Interface edits in a minibinder against a DUF4258 domain-containing protein

Target, a DUF4258 domain-containing protein or one domain of it: MKDNYREILEEIKSNVRDGKYRFTIHALERRIERDISKNEVEDSILNGEIIEEYPQDKYLPSCLILGYTRAKRPLHIQITCNPVWVITCYDPSEKPGEWSSDFKRRRAIK

Starting design, a 69-residue minibinder: NNYIMTMDDKAMVWLMGMTAKNLAQGDRKRARYILRLAKRSLKQDTDFTPIMTAIAKGFIKTYSKILAN

A model of the two together, with the target as the first chain:
Amino acid sequence: MKDNYREILEEIKSNVRDGKYRFTIHALERRIERDISKNEVEDSILNGEIIEEYPQDKYLPSCLILGYTRAKRPLHIQITCNPVWVITCYDPSEKPGEWSSDFKRRRAIK
Amino acid sequence: NNYIMTMDDKAMVWLMGMTAKNLAQGDRKRARYILRLAKRSLKQDTDFTPIMTAIAKGFIKTYSKILAN
Repeated sequence: MKDNYREILEEIKSNVRDGKYRFTIHALERRIERDISKNEVEDSILNGEIIEEYPQDKYLPSCLILGYTRAKRPLHIQITCNPVWVITCYDPSEKPGEWSSDFKRRRAIK
Repeated sequence: NNYIMTMDDKAMVWLMGMTAKNLAQGDRKRARYILRLAKRSLKQDTDFTPIMTAIAKGFIKTYSKILAN
């Protein structure tokens, strides 16, 4: 039961490791604009954990992964599975009012 | 033929194509923006083939001159 998300995460990591994934056009523009390299996205996924789940996405479930680059930059990466598509990515530390200090929980917005 | 282009190469082809497309449509601000993304990707991404690196450098040099006012 709880291992279902561990299985999903490991499948995502396996596909990323093998280069069997894509960026949407939106994700490509956003990562470059935000100075996030392809390798930083890969590293963050490979060492990351799922912090939110979106099982009700219309065509494919997606999740939000928190990972850290080798330089210890935090990244949030929204990604699908089967096929694996990066939908968006950003550095949550650049949005200090929106996320908890560990970047795992959303702050109440007012 | 898939062995010729990496994922970074494919993204660069798209960025170069979109630079040219926006310039042809008269949207110089958008073309300059996308060209800047191409420059940034070439600087920060590391899996370009040598041939794509050469193509991208030439494209950026040429289009930087065209888009300078």

The site centred on a target helix carrying I25, L28, E29, R31, I32 and E33. Loop residues Y21, R22 and F23 preceded it, and a loop from D35 to S37 led on to a helix bearing K38, N39 and E40. The binder's helix 1 lay against target Y21, F23, I25, L28 and K38, its helix 2 covered the stretch from E29 to S37, and the following loop reached R31 and S37 to N39. All structures and binding outcomes here were predicted by computer, and none was measured.

Each variant made one edit to the incumbent, the best design up to that point, and was compared with it.

The first variant carried R40H, in helix 2. Binder R40 had formed a salt bridge with target D35 and a hydrogen bond to the backbone of target E33. Predicted affinity was far lower, and the starting design stayed. The variant could not be placed reliably on the target. Histidine is shorter than arginine and mostly uncharged, so it probably lacked both the reach and the charge to pair with D35.

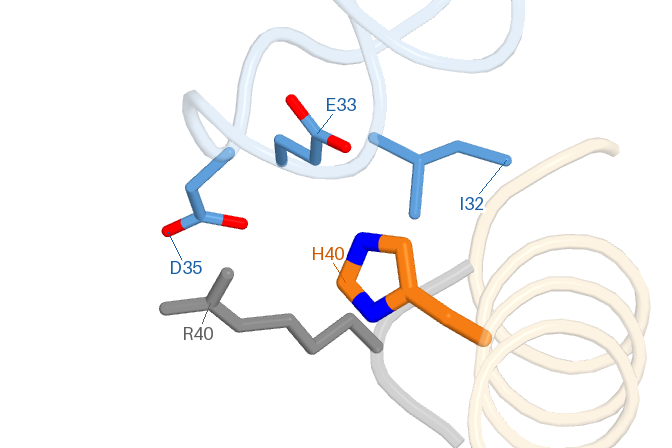
R40H beside target I32, E33 and D35, with the old side chain in gray, the new one in orange and target residues in blue. Throughout, dashed lines are the polar contacts of just the one model drawn; only those that persist from model to model count as bonds in the text.

M7Y changed a helix 1 methionine that rested against target Y21, F23 and K38. The edit was expected to hurt badly and was dropped. No dependable binding arrangement emerged. A flexible methionine can mould itself to aromatic rings and a lysine stem, whereas a rigid, wider tyrosine may not have fitted among them.

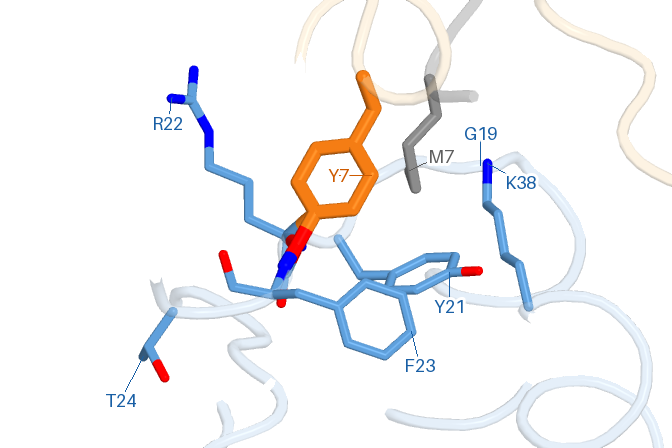
M7Y with target G19, Y21, R22, F23, T24 and K38.

In helix 2, L37V altered a leucine lying across target E29, I32 and E33. This variant was predicted to bind far more weakly, leaving the incumbent in place. Its position on the target was uncertain. Valine is still hydrophobic, but it is shorter and less favorable in a helix, so it may have left a gap over I32 or loosened helix 2.

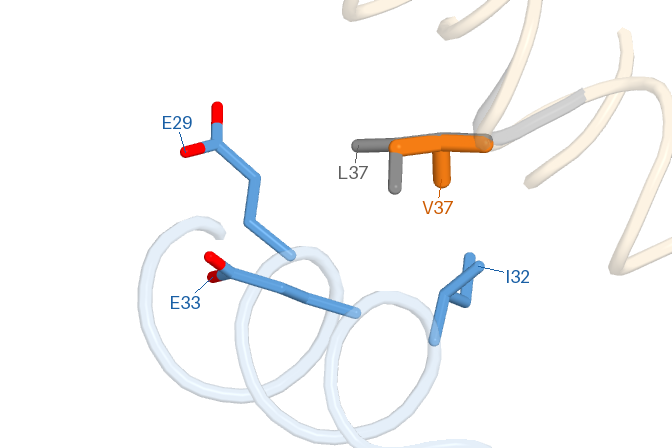
L37V laid onto the earlier design's pose, with target E29, I32 and E33.

W14Y exchanged one aromatic for another in helix 1, where the tryptophan had touched target I25. The predicted effect was positive, and the variant became the incumbent. Tyrosine touched the same isoleucine, so the contacts did not explain the gain. The smaller ring may simply have sat more comfortably against the target helix.

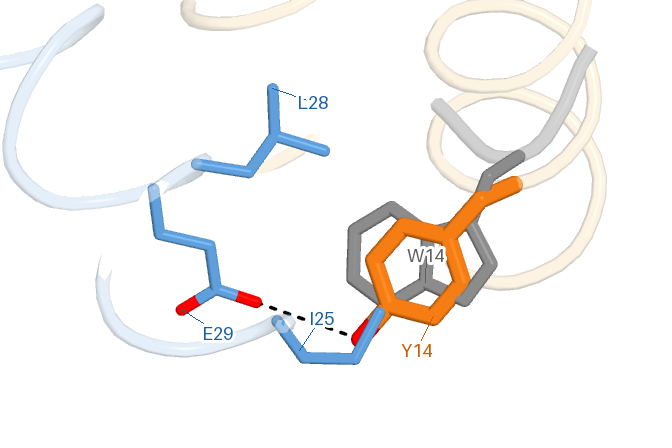
W14Y near target I25, L28 and E29.

L37R put a charged residue in place of the binder leucine that covered target E29, I32 and E33. Predicted affinity was much lower, and leucine was kept. The prediction did not settle on a trustworthy complex. Although two nearby glutamates might seem to invite an arginine, this result and that of valine suggested a need for a nonpolar side chain sized to cover I32 and the glutamates' carbon stems.

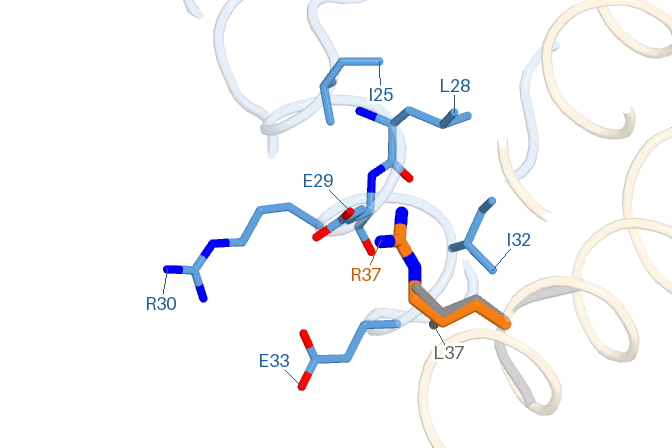
L37R laid onto the earlier design's pose, among target I25, L28, E29, R30, I32 and E33.

D8W replaced a helix 1 aspartate that, in the incumbent, lay against target K38 and formed a salt bridge with it. The predicted effect was strongly negative, so the edit was set aside. The placement was too uncertain to assign new contacts. Tryptophan both removed the negative charge and added considerable bulk beside a basic patch, and either could have been responsible.

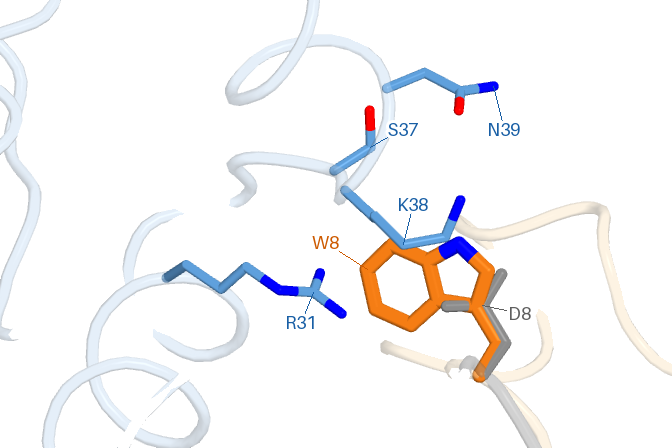
D8W laid onto the earlier design's pose, with target R31, S37, K38 and N39.

R40K returned to the helix 2 arginine that paired with target D35 and hydrogen-bonded to the backbone of target E33. The variant was predicted to bind more tightly, making W14Y + R40K the incumbent. Lysine kept both interactions, leaned on target I32 and added a hydrogen bond to that residue's backbone. Nearby, binder R36 gained a salt bridge with target E33. Taken with histidine, this suggested that the position needed a positive charge on a long side chain, and that lysine's compact tip better suited the backbone carbonyls at the end of the target helix.

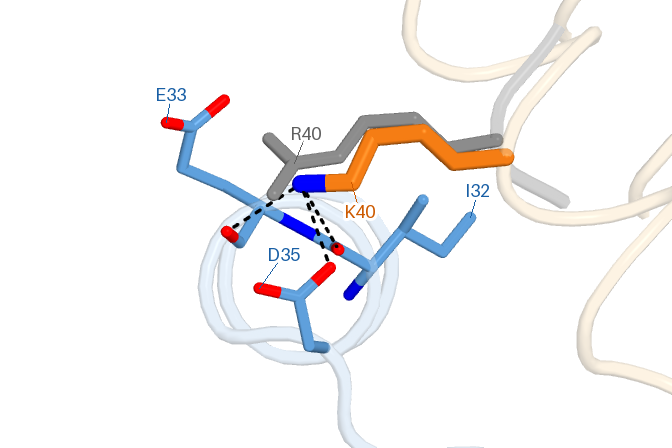
R40K with target I32, E33 and D35.

R30M changed a binder arginine early in helix 2, which had made a salt bridge with target E29. It was expected to hurt a great deal and was not carried forward. Methionine found no lasting partner on the target, and the salt bridge between binder D8 and target K38 also disappeared. The charge pair with E29 may therefore have helped to seat the whole binder.

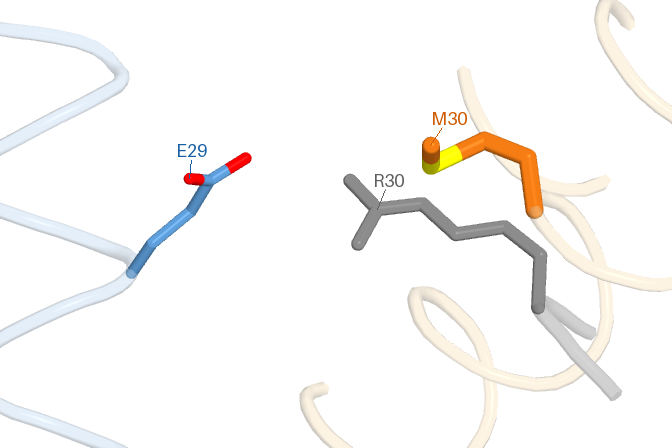
R30M beside target E29.

L37V was tried again, now on W14Y + R40K, where the leucine still lay over target E29, I32 and E33. Once more predicted affinity was far lower, and the incumbent stood. As before, no reliable complex was obtained. The edits at binder positions 14 and 40 had apparently not relaxed the need for leucine's shape.

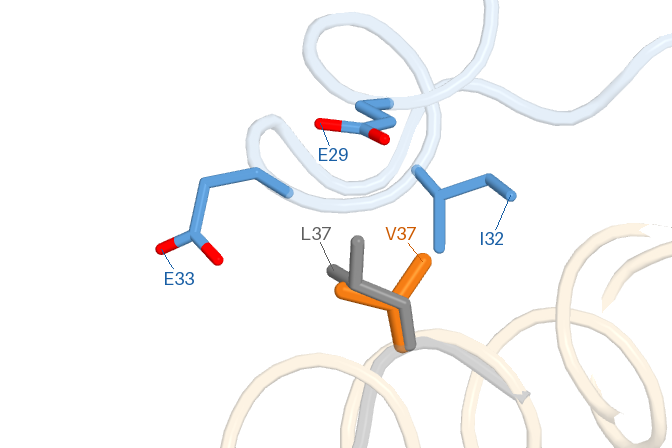
L37V overlaid on the earlier design's pose, next to target E29, I32 and E33.

Y14Q replaced the helix 1 tyrosine, which in this incumbent touched target I25 and also hydrogen-bonded to target E29. The variant was predicted to bind more weakly, so tyrosine stayed. Glutamine contacted target I25 and L28 but made no bond to E29. Elsewhere, binder Q44 gained a hydrogen bond to the backbone of target I36, while binder M7 lost contact with target F23. Across the three residues tried, a single aromatic ring seemed the best match for I25, perhaps aided by its hydroxyl.

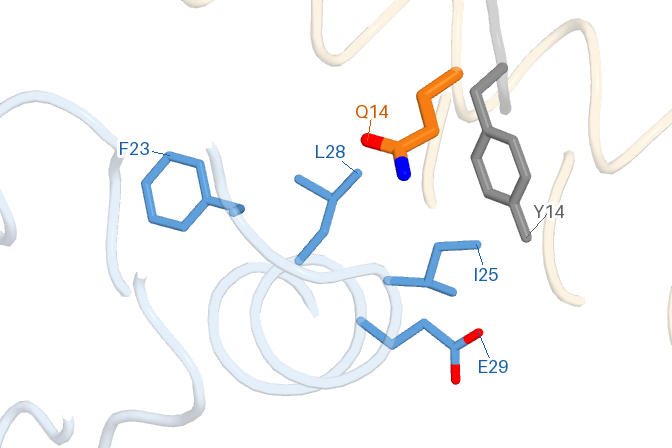
Y14Q among target F23, I25, L28 and E29.

R30P substituted proline for the helix 2 arginine paired with target E29. The predicted effect was large and negative, and arginine was retained. How this variant would sit on the target remained unresolved. Like methionine, proline could not supply the charge, and its lack of a backbone amide hydrogen may also have disturbed the helix.

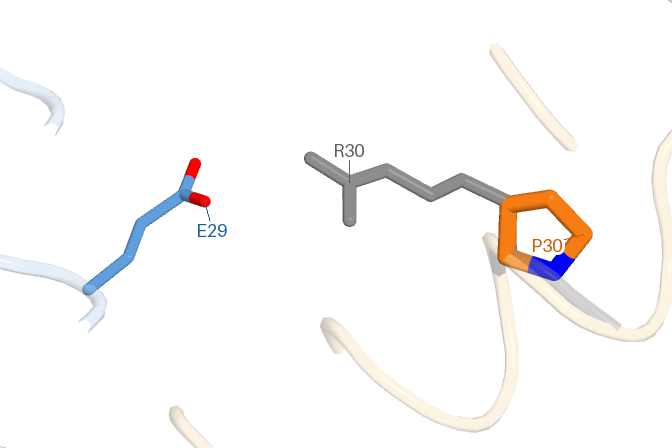
R30P laid onto the earlier design's pose, with target E29.

D8N exchanged acid for amide at the helix 1 residue that touched target K38 and paired with its charge. Predicted affinity was lower, and the edit was dropped. Asparagine still touched K38 and made a hydrogen bond to target R31, but the salt bridge was gone. Because the two side chains are nearly the same size, the loss pointed to the charge itself. The larger loss with tryptophan suggested an added cost of bulk.

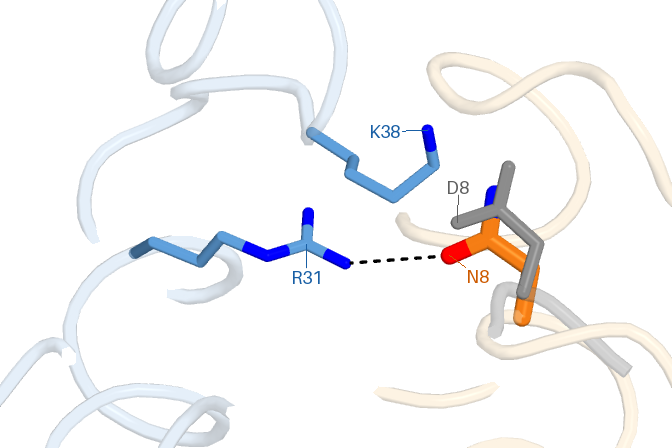
D8N with target R31 and K38.

I51V shortened a helix 3 isoleucine that had no persistent contact with the target. Predicted affinity was essentially unchanged, and the incumbent kept its isoleucine. Valine likewise stayed clear of the target, and the binder apparently tolerated one carbon fewer at this position.

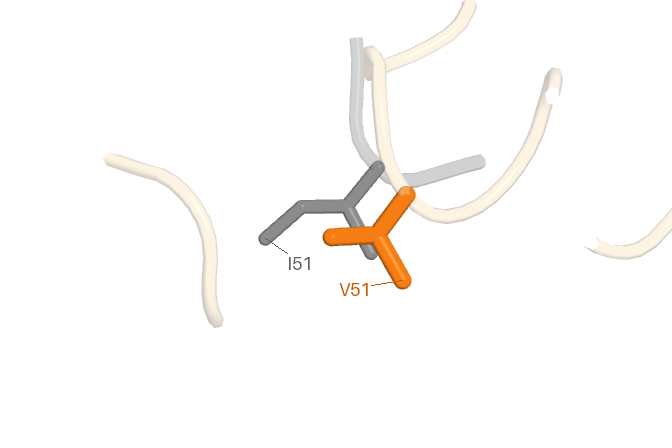
I51V, with no target residue close enough to be drawn.

Q44R sat at the end of helix 2, where the incumbent's glutamine lay against target D35 and hydrogen-bonded to it. The edit was expected to help, and the incumbent became W14Y + R40K + Q44R. Arginine stayed against D35, hydrogen-bonded to its backbone and reached target E40 to form a salt bridge, though it also came near the positive charge of target R73. Binder D8 gained a salt bridge with target R31, while binder R36 lost its bridge to target E33. The new charge pairs probably outweighed that loss and any repulsion.

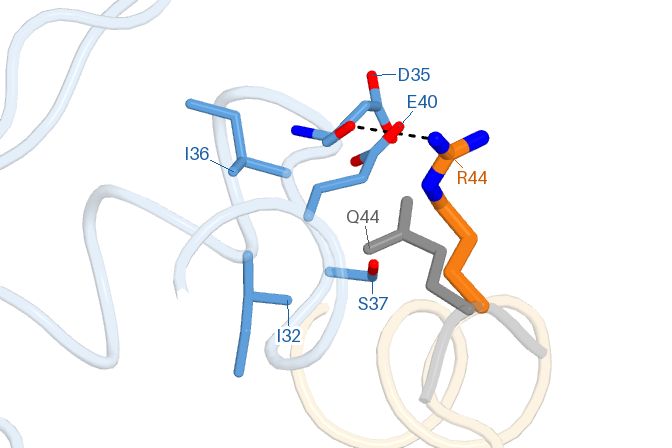
Q44R among target I32, D35, I36, S37 and E40.

K10Q changed a helix 1 lysine that sat close to target R22, another positive residue. The predicted effect was neutral, so the edit was not adopted. Glutamine removed the like-charge pairing but formed no stable contact of its own. The repulsion may have been weak to begin with, since two flexible side chains can turn away from each other.

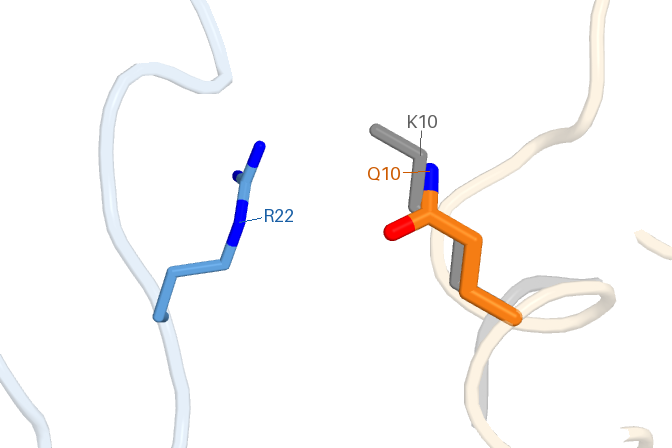
K10Q beside target R22.

Y33M replaced a helix 2 tyrosine that rested on target E33 and hydrogen-bonded to it. This variant was predicted to bind much more weakly and was discarded. Methionine did not hold on to the target, and other contacts went too: binder R30 with target E29, binder K40's packing against target I32, and binder D45 with target S37. The ring and its hydroxyl probably helped keep helix 2 aligned along the site.

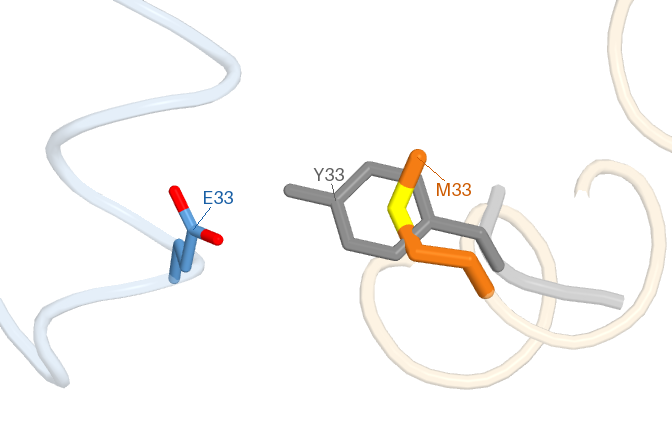
Y33M beside target E33.

D8W was repeated on W14Y + R40K + Q44R, where the aspartate touched target K38 and formed salt bridges with both it and target R31. The edit was again expected to hurt severely, and the incumbent remained. The variant had no well-defined position on the target. As with the earlier edits here, the likely reason was that this basic patch favored a small, negatively charged partner.

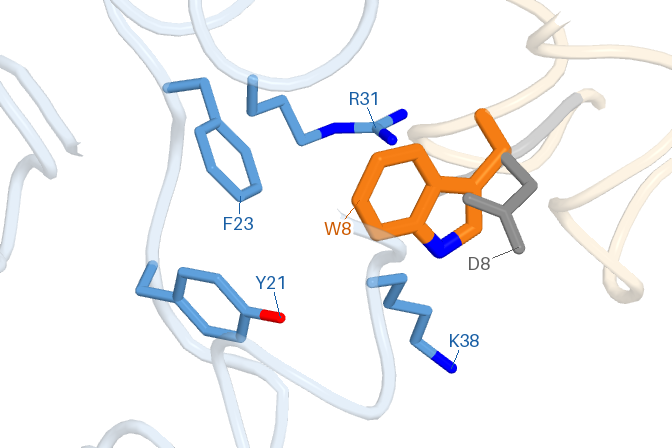
D8W laid onto the earlier design's pose, with target Y21, F23, R31 and K38.

The best design overall was W14Y + R40K + Q44R. Its predicted affinity was far higher than that of the start, and its interface was modelled with confidence.

Final design: NNYIMTMDDKAMVYLMGMTAKNLAQGDRKRARYILRLAKKSLKRDTDFTPIMTAIAKGFIKTYSKILAN

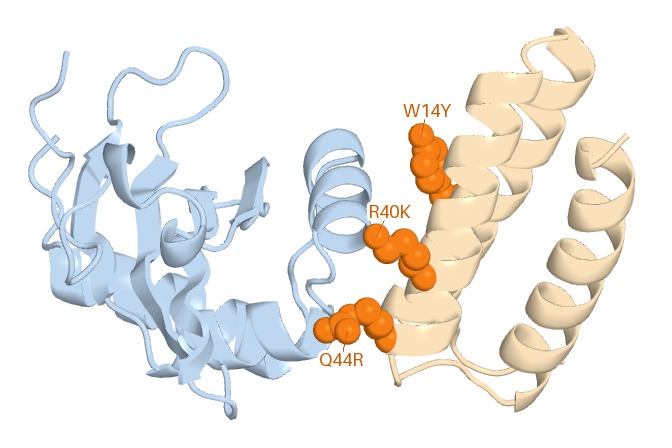
The whole final complex, with the target in pale blue, the binder in pale orange and side chains that differ from the start as orange spheres.

The predictions favored a binder that covered the target's exposed nonpolar residues and matched the charges on either side. On binder helix 2, that meant leucine at 37 over target I32, tyrosine at 33 on target E33, and positive side chains facing the acids: arginine at 30 for E29, lysine at 40 for D35 and the neighboring backbone, and arginine at 44 for E40. On helix 1, it meant a flexible methionine at 7 against target Y21 and F23, aspartate at 8 for target R31 and K38, and tyrosine at 14 on target I25. Binder A11, S41 and the loop from D45 to D47 also made contacts but were never varied, while the single edits tried at 10 and 51 made little predicted difference.

The predictions argued against shortening or charging binder position 37, placing bulky rings at 7 or 8, removing the rings at 14 or 33, and giving up the charge at 8, 30 or 40. Even conservative edits such as L37V and D8N lowered predicted affinity, so side-chain shape and charge both appeared to need a close match at this site.